Scientist: The target is an HTH dtxR-type domain-containing protein from the TACK group, possibly just one domain of it.

Target: MSLSPVKKLILETVWMLGKPVKPMEVAEEIGLSFPTVMMHMIGLTKMGYVETFGKGYYAITKKGRETLGLPEIDNEKAEQILSYLPMEKAFYFYADIGKPLGVFASSLNDFCEKIQKVDSSSIEFHLYRGDFEAWFNGIGDIELARKTAILRERKLSGENLRRKLYEIVKNRCEELAKMRRQALTASK

Starting minibinder: MRRFTKEEFKELFKRGFKEFEKTIKKLKKVKNPDDKKYLEFRLRNSPDFLDFLIMTKEEQEKEE

What is the site like?

Colleague: It combines a nonpolar patch (M87, F91, Y92, Y94, P100, F104), a helical face around A134 and G138, and the charged E88, K89, R129 and D131. Residues numbered above 64 are the target's, and the rest belong to the binder, which has two helices. All structures and binding effects here are computed, not measured.

Scientist: In round one, what is the expected effect of F4→M?

Colleague: Binding is likely impaired relative to the start. F4, in the opening loop, rests against M87, and with methionine no reliable pose emerges. The flexible chain may be a poor substitute for a rigid ring.

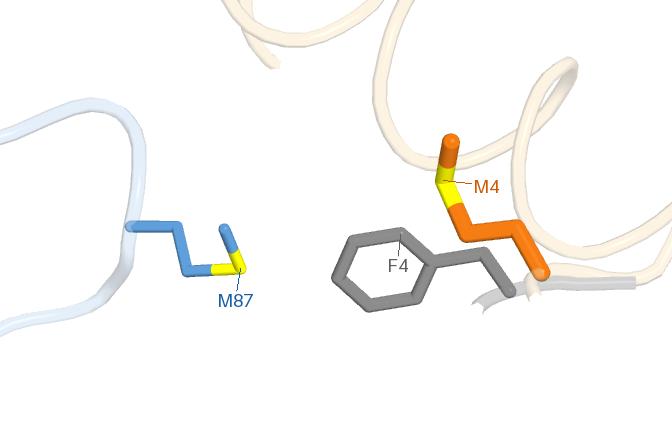
F4→M beside M87, with the old side chain gray, the new one orange and target residues blue. In every panel, a dashed line is a polar contact in that particular model; the text counts only contacts that most of the models share.

Scientist: Before I order E19→Y, D34→I and F52→Y together, do they hurt binding?

Colleague: No, they are predicted to help, and this design becomes the incumbent. On helix 1, Y19 still contacts E88 and K89 but no longer puts an acid beside E88. On helix 2, I34 gains a contact with N137, while Y52 keeps M87, Y92 and F104 and adds G102. No single mutation can take the credit.

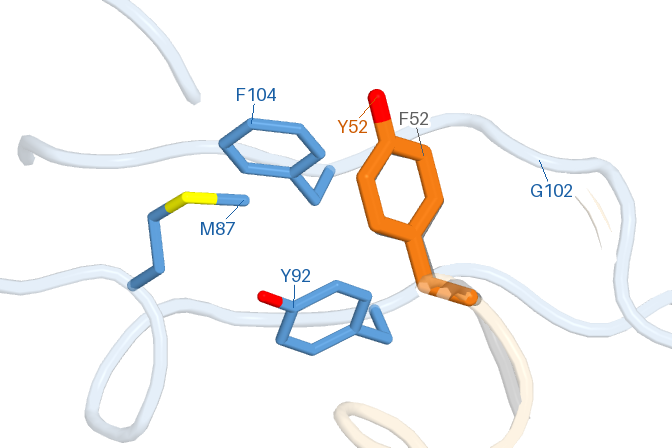
F52→Y with M87, Y92, G102 and F104.

Scientist: Do N45→S, D48→L and F49→R, all on helix 2, leave binding intact?

Colleague: No, predicted binding falls sharply. S45, replacing a residue without steady contacts here, only grazes Y92 and Y94. L48 keeps Y92 but loses Y94. F49 lies against M87, E88 and Y92, whereas R49 just brushes E88. Putting a charge in that largely nonpolar spot is a plausible cause.

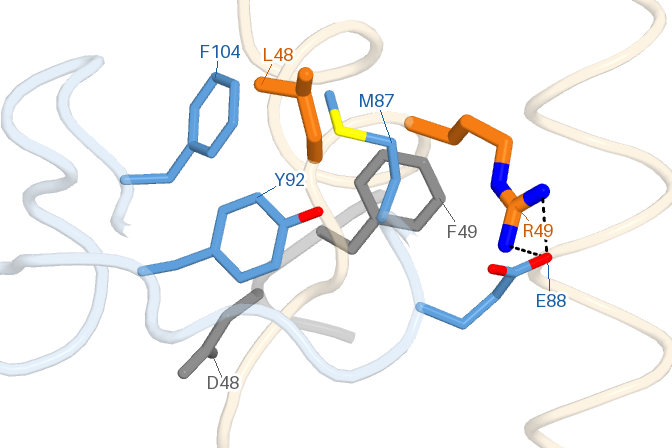
F49→R and D48→L with M87, E88, Y92 and F104, the old binder overlaid on the new pose.

Scientist: Does Y19→R tend to improve or spoil binding?

Colleague: It tends to spoil it in the predictions. Arginine might pair with E88, but it hardly reaches it and loses K89. The pose shifts, and R15 loses its salt bridge to E88. A flat, neutral ring seems better suited to these oppositely charged neighbors.

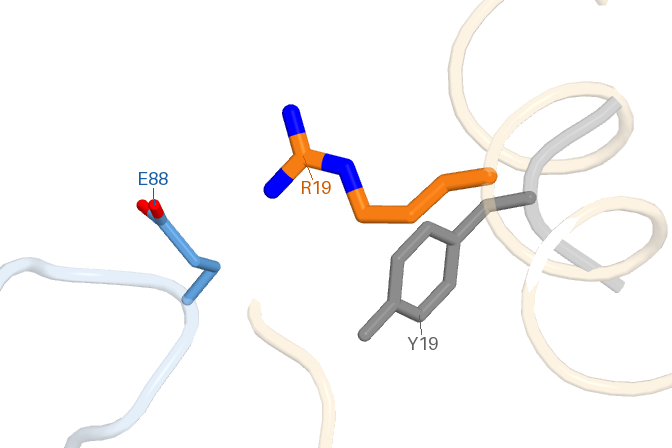
Y19→R near E88, the old binder overlaid on the new pose.

Scientist: Does Y38→G give stronger binding than the incumbent?

Colleague: No, modelled binding is much weaker. Y38, on helix 2, covers G138, whose lack of a side chain leaves room for a ring. G38 makes no steady contact, and the I34–N137 and F41–F91 contacts go too, suggesting that the tyrosine steadies this region.

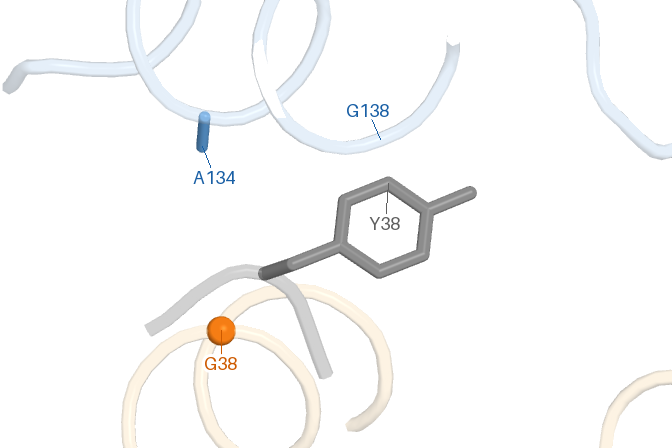
Y38→G with A134 and G138.

Scientist: What is the expected outcome of Y38→E with R44→F?

Colleague: Binding is likely to be severely impaired, and there is no dependable pose. The pair removes the ring over G138 and the salt bridge from R44, on helix 2, to D131. Relieving R44's possible repulsion with R129 apparently cannot compensate.

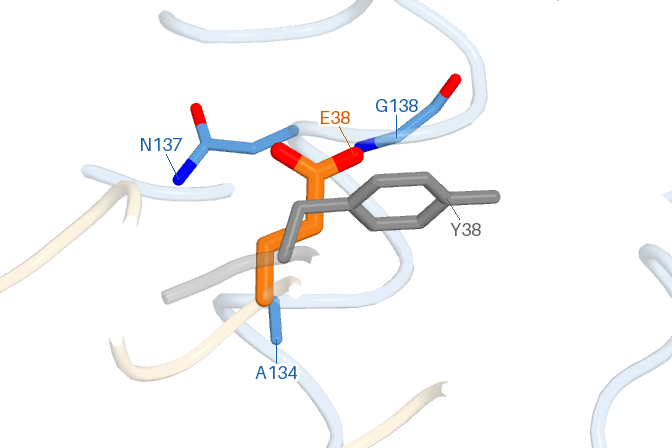
Y38→E with A134, N137 and G138.

Scientist: Before I order Y19→S with K37→Q, would binding suffer?

Colleague: Yes, it is predicted to suffer. The short serine keeps E88 but loses K89. On helix 2, K37 skims A134, and Q37 skims A134 and N137. The lost ring is the likelier cause, though this round does not isolate it.

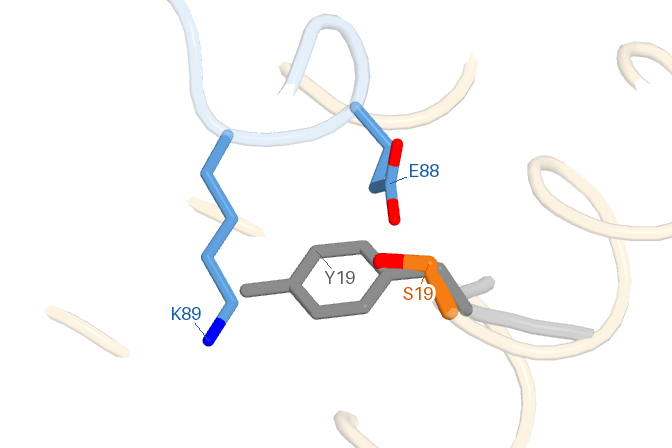
Y19→S with E88 and K89.

Scientist: Does D48→W leave binding intact?

Colleague: Yes, predicted binding is essentially untouched, so the incumbent stays. The pose moves, however: W48 contacts E88 in place of Y92 and Y94. N45 gains a hydrogen bond to the Y92 backbone, while F49 loses M87 and E88. Gains and losses may cancel.

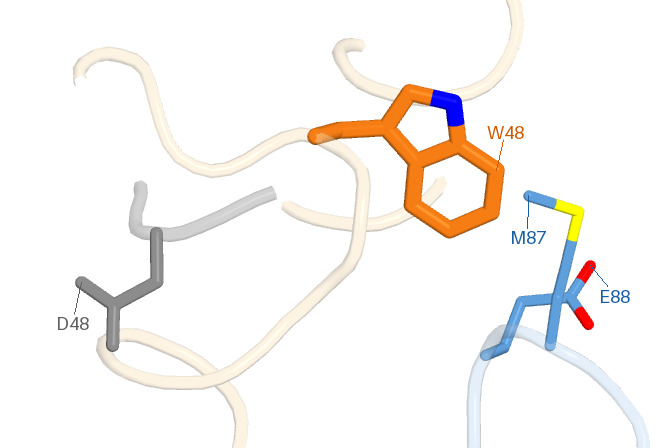
D48→W with M87 and E88, the old binder overlaid on the new pose.

Scientist: Do K37→S and P47→V improve or spoil binding?

Colleague: They are expected to improve it, and both carry forward. Neither new residue on helix 2 steadily touches the target. Elsewhere, F4 and L12 gain contact with M87, and Y38 with A134, while I34 loses N137 and R42 loses K89. Removing a proline could regularize the helix, but the contacts do not establish a cause.

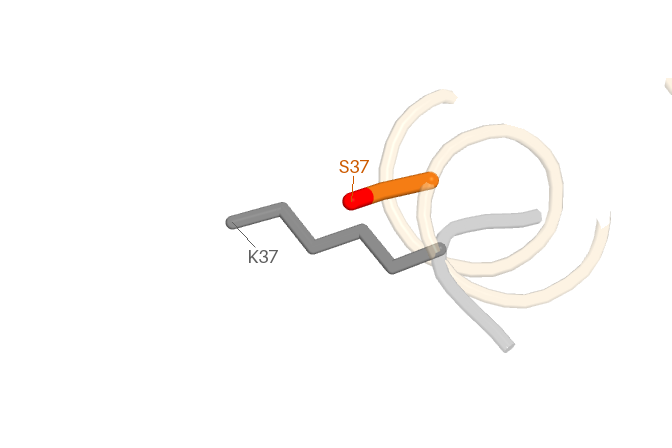
K37→S, with no target residue close enough to draw.

Scientist: Do L12→V and D48→E bring stronger binding?

Colleague: No, computed binding weakens greatly. On helix 1, the shorter V12 loses leucine's contact with M87. E48 still meets Y92 and Y94, but the hydrogen bonds to Y94 from both position 48 and D51 disappear. Side-chain length may matter at either position.

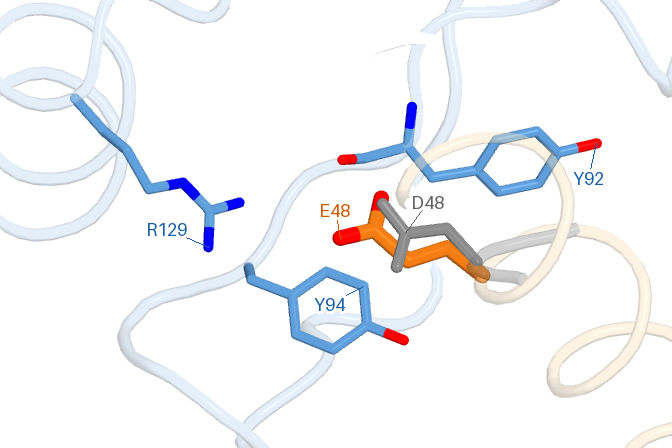
D48→E with Y92, Y94 and R129.

Scientist: Give me the expected outcome for L12→K, R15→K and F41→W.

Colleague: Binding is likely far poorer than the incumbent's. K12 still touches M87 but brings a charge to it. K15, on helix 1, touches E88 without arginine's salt bridge. W41, on helix 2, keeps phenylalanine's partners, F91, D131, A134 and W135, so the contacts do not show whether its bulk hurts.

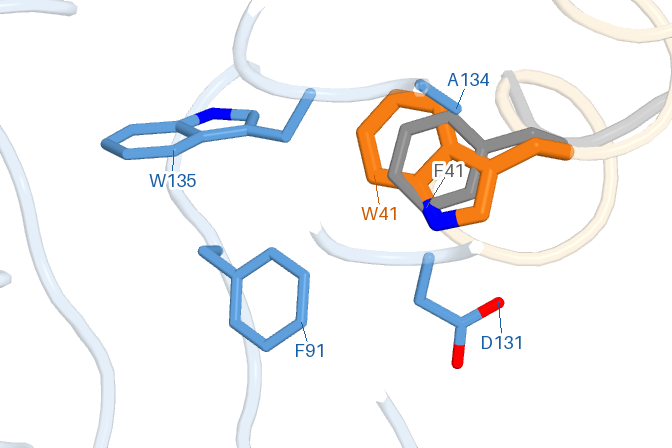
F41→W with F91, D131, A134 and W135.

Scientist: Before Y19→V, N45→W and F49→W go on the order sheet, do they hurt?

Colleague: Yes, predicted binding suffers badly, and no pose is trustworthy. In the incumbent, Y19 spans E88 and K89, N45 hydrogen-bonds to the A90 backbone, and F49 meets M87, E88 and Y92. Two tryptophans a helical turn apart may crowd the interface, and valine has little reach.

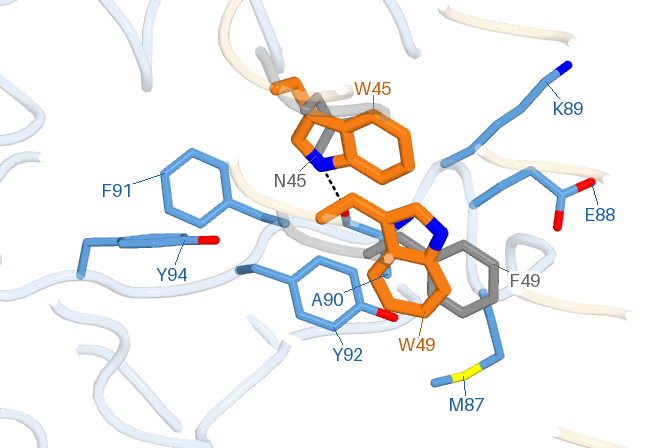
N45→W and F49→W with the target stretch from M87 to Y92, plus Y94.

Scientist: Does binding survive R15→Y with Y19→E?

Colleague: No, it is predicted to be heavily impaired, with no convincing pose. The pair removes R15's salt bridge to E88 and swaps the ring over E88 and K89 for an acid, which plausibly makes helix 1 repel E88.

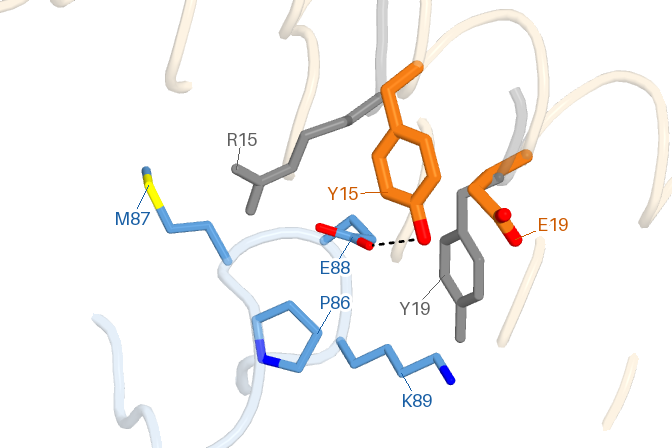
R15→Y and Y19→E with P86, M87, E88 and K89.

Scientist: Which way do F41→Y and N45→D push binding?

Colleague: They spoil it considerably in the predictions. Y41 keeps D131, A134 and W135 but loses F91. D45 only brushes E88 through Y92 and loses the hydrogen bond to the A90 backbone. Asparagine's amide can donate to a backbone carbonyl and aspartate cannot, though the added hydroxyl at 41 may share the blame.

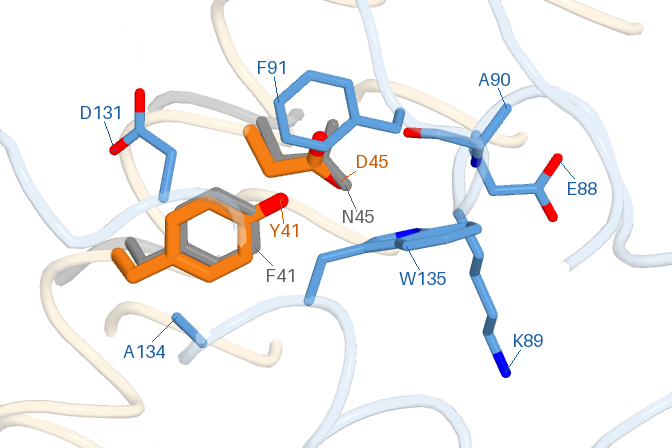
F41→Y and N45→D with E88 through F91, D131, A134 and W135.

Scientist: Does D48→G bind more strongly than the incumbent?

Colleague: Yes, stronger binding is predicted, making it the new incumbent. Glycine gives up the hydrogen bond to Y94 and scarcely meets Y92 or Y94. But N45 gains a hydrogen bond to the Y92 backbone, D51 reaches P100, and Y52 gains contact with G102. Removing the side chain may let helix 2 settle closer.

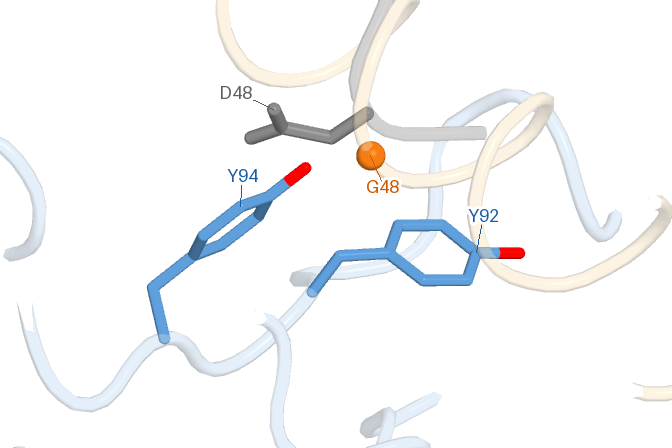
D48→G with Y92 and Y94.

Scientist: What should I expect from K18→E, V30→S and S37→A?

Colleague: Binding is likely comparable, so they are not kept. They sit on helix 1, the connecting loop and helix 2, respectively, with no steady target contact before or after. That probably explains why even a charge reversal passes unnoticed.

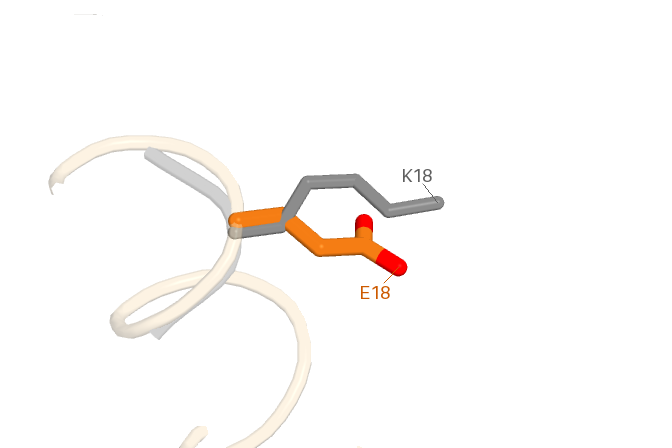
K18→E, with no target residue within drawing range.

Scientist: Before I order E8→Q, V30→S and N32→D, is there any harm?

Colleague: No, the predicted effect is essentially neutral, and the incumbent stands. Neither old nor new residues, at position 8 on helix 1 or 30 and 32 in the loop, steadily engage the target.

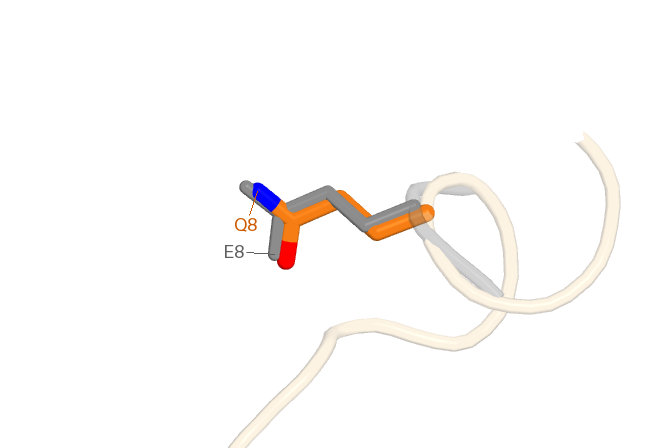
E8→Q, with no target residue near enough to show.

Scientist: Do F17→I and I24→L leave binding intact?

Colleague: Yes, modelled binding is about the same, and neither is adopted. Both helix 1 positions stay nonpolar and lack steady target contacts either way.

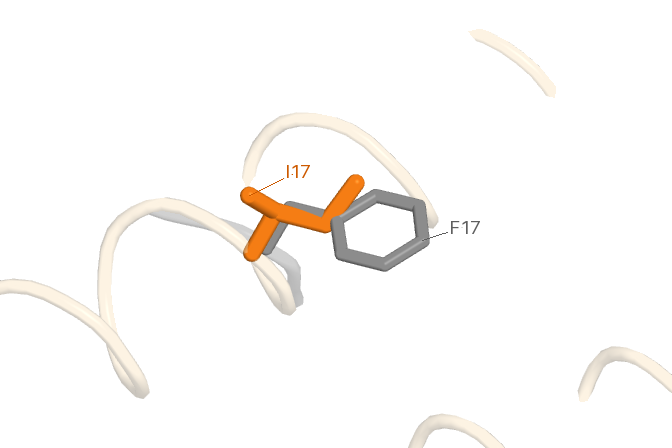
F17→I, with no target residue close enough to appear.

Scientist: Which design is best overall?

Colleague: The one carrying E19→Y, D34→I, K37→S, P47→V, D48→G and F52→Y. It is predicted to bind far better than the start, with a confidently modelled interface.

Final design: MRRFTKEEFKELFKRGFKYFEKTIKKLKKVKNPIDKSYLEFRLRNSVGFLDYLIMTKEEQEKEE

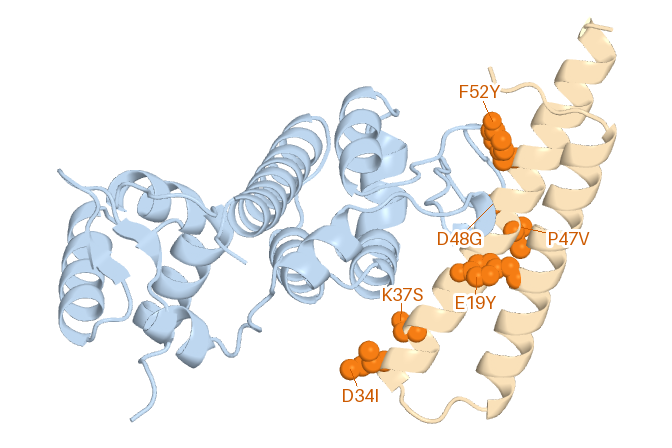
The final complex, with the target pale blue, the binder pale orange and side chains that differ from the start as orange spheres.

Scientist: So what does this target want from a binder?

Colleague: The predictions favor nonpolar and aromatic cover around M87, from F4, L12, F49 and Y52, with M55 over P100 and G102. They favor rings at Y19 across E88 and K89, at Y38 over A134 and G138, and at F41 against F91 and W135. The polar anchors are salt bridges from R15 to E88 and R44 to D131, and hydrogen bonds from N45 to the A90 and Y92 backbone and from D51 to Y94. Position 48 does best with no side chain.

They argue against replacing the rings at 4, 19 and 38. With less certainty, because those mutations come in groups, they also disfavor charges facing M87, larger rings at 41 or 49, and losing either arginine or the amide at 45.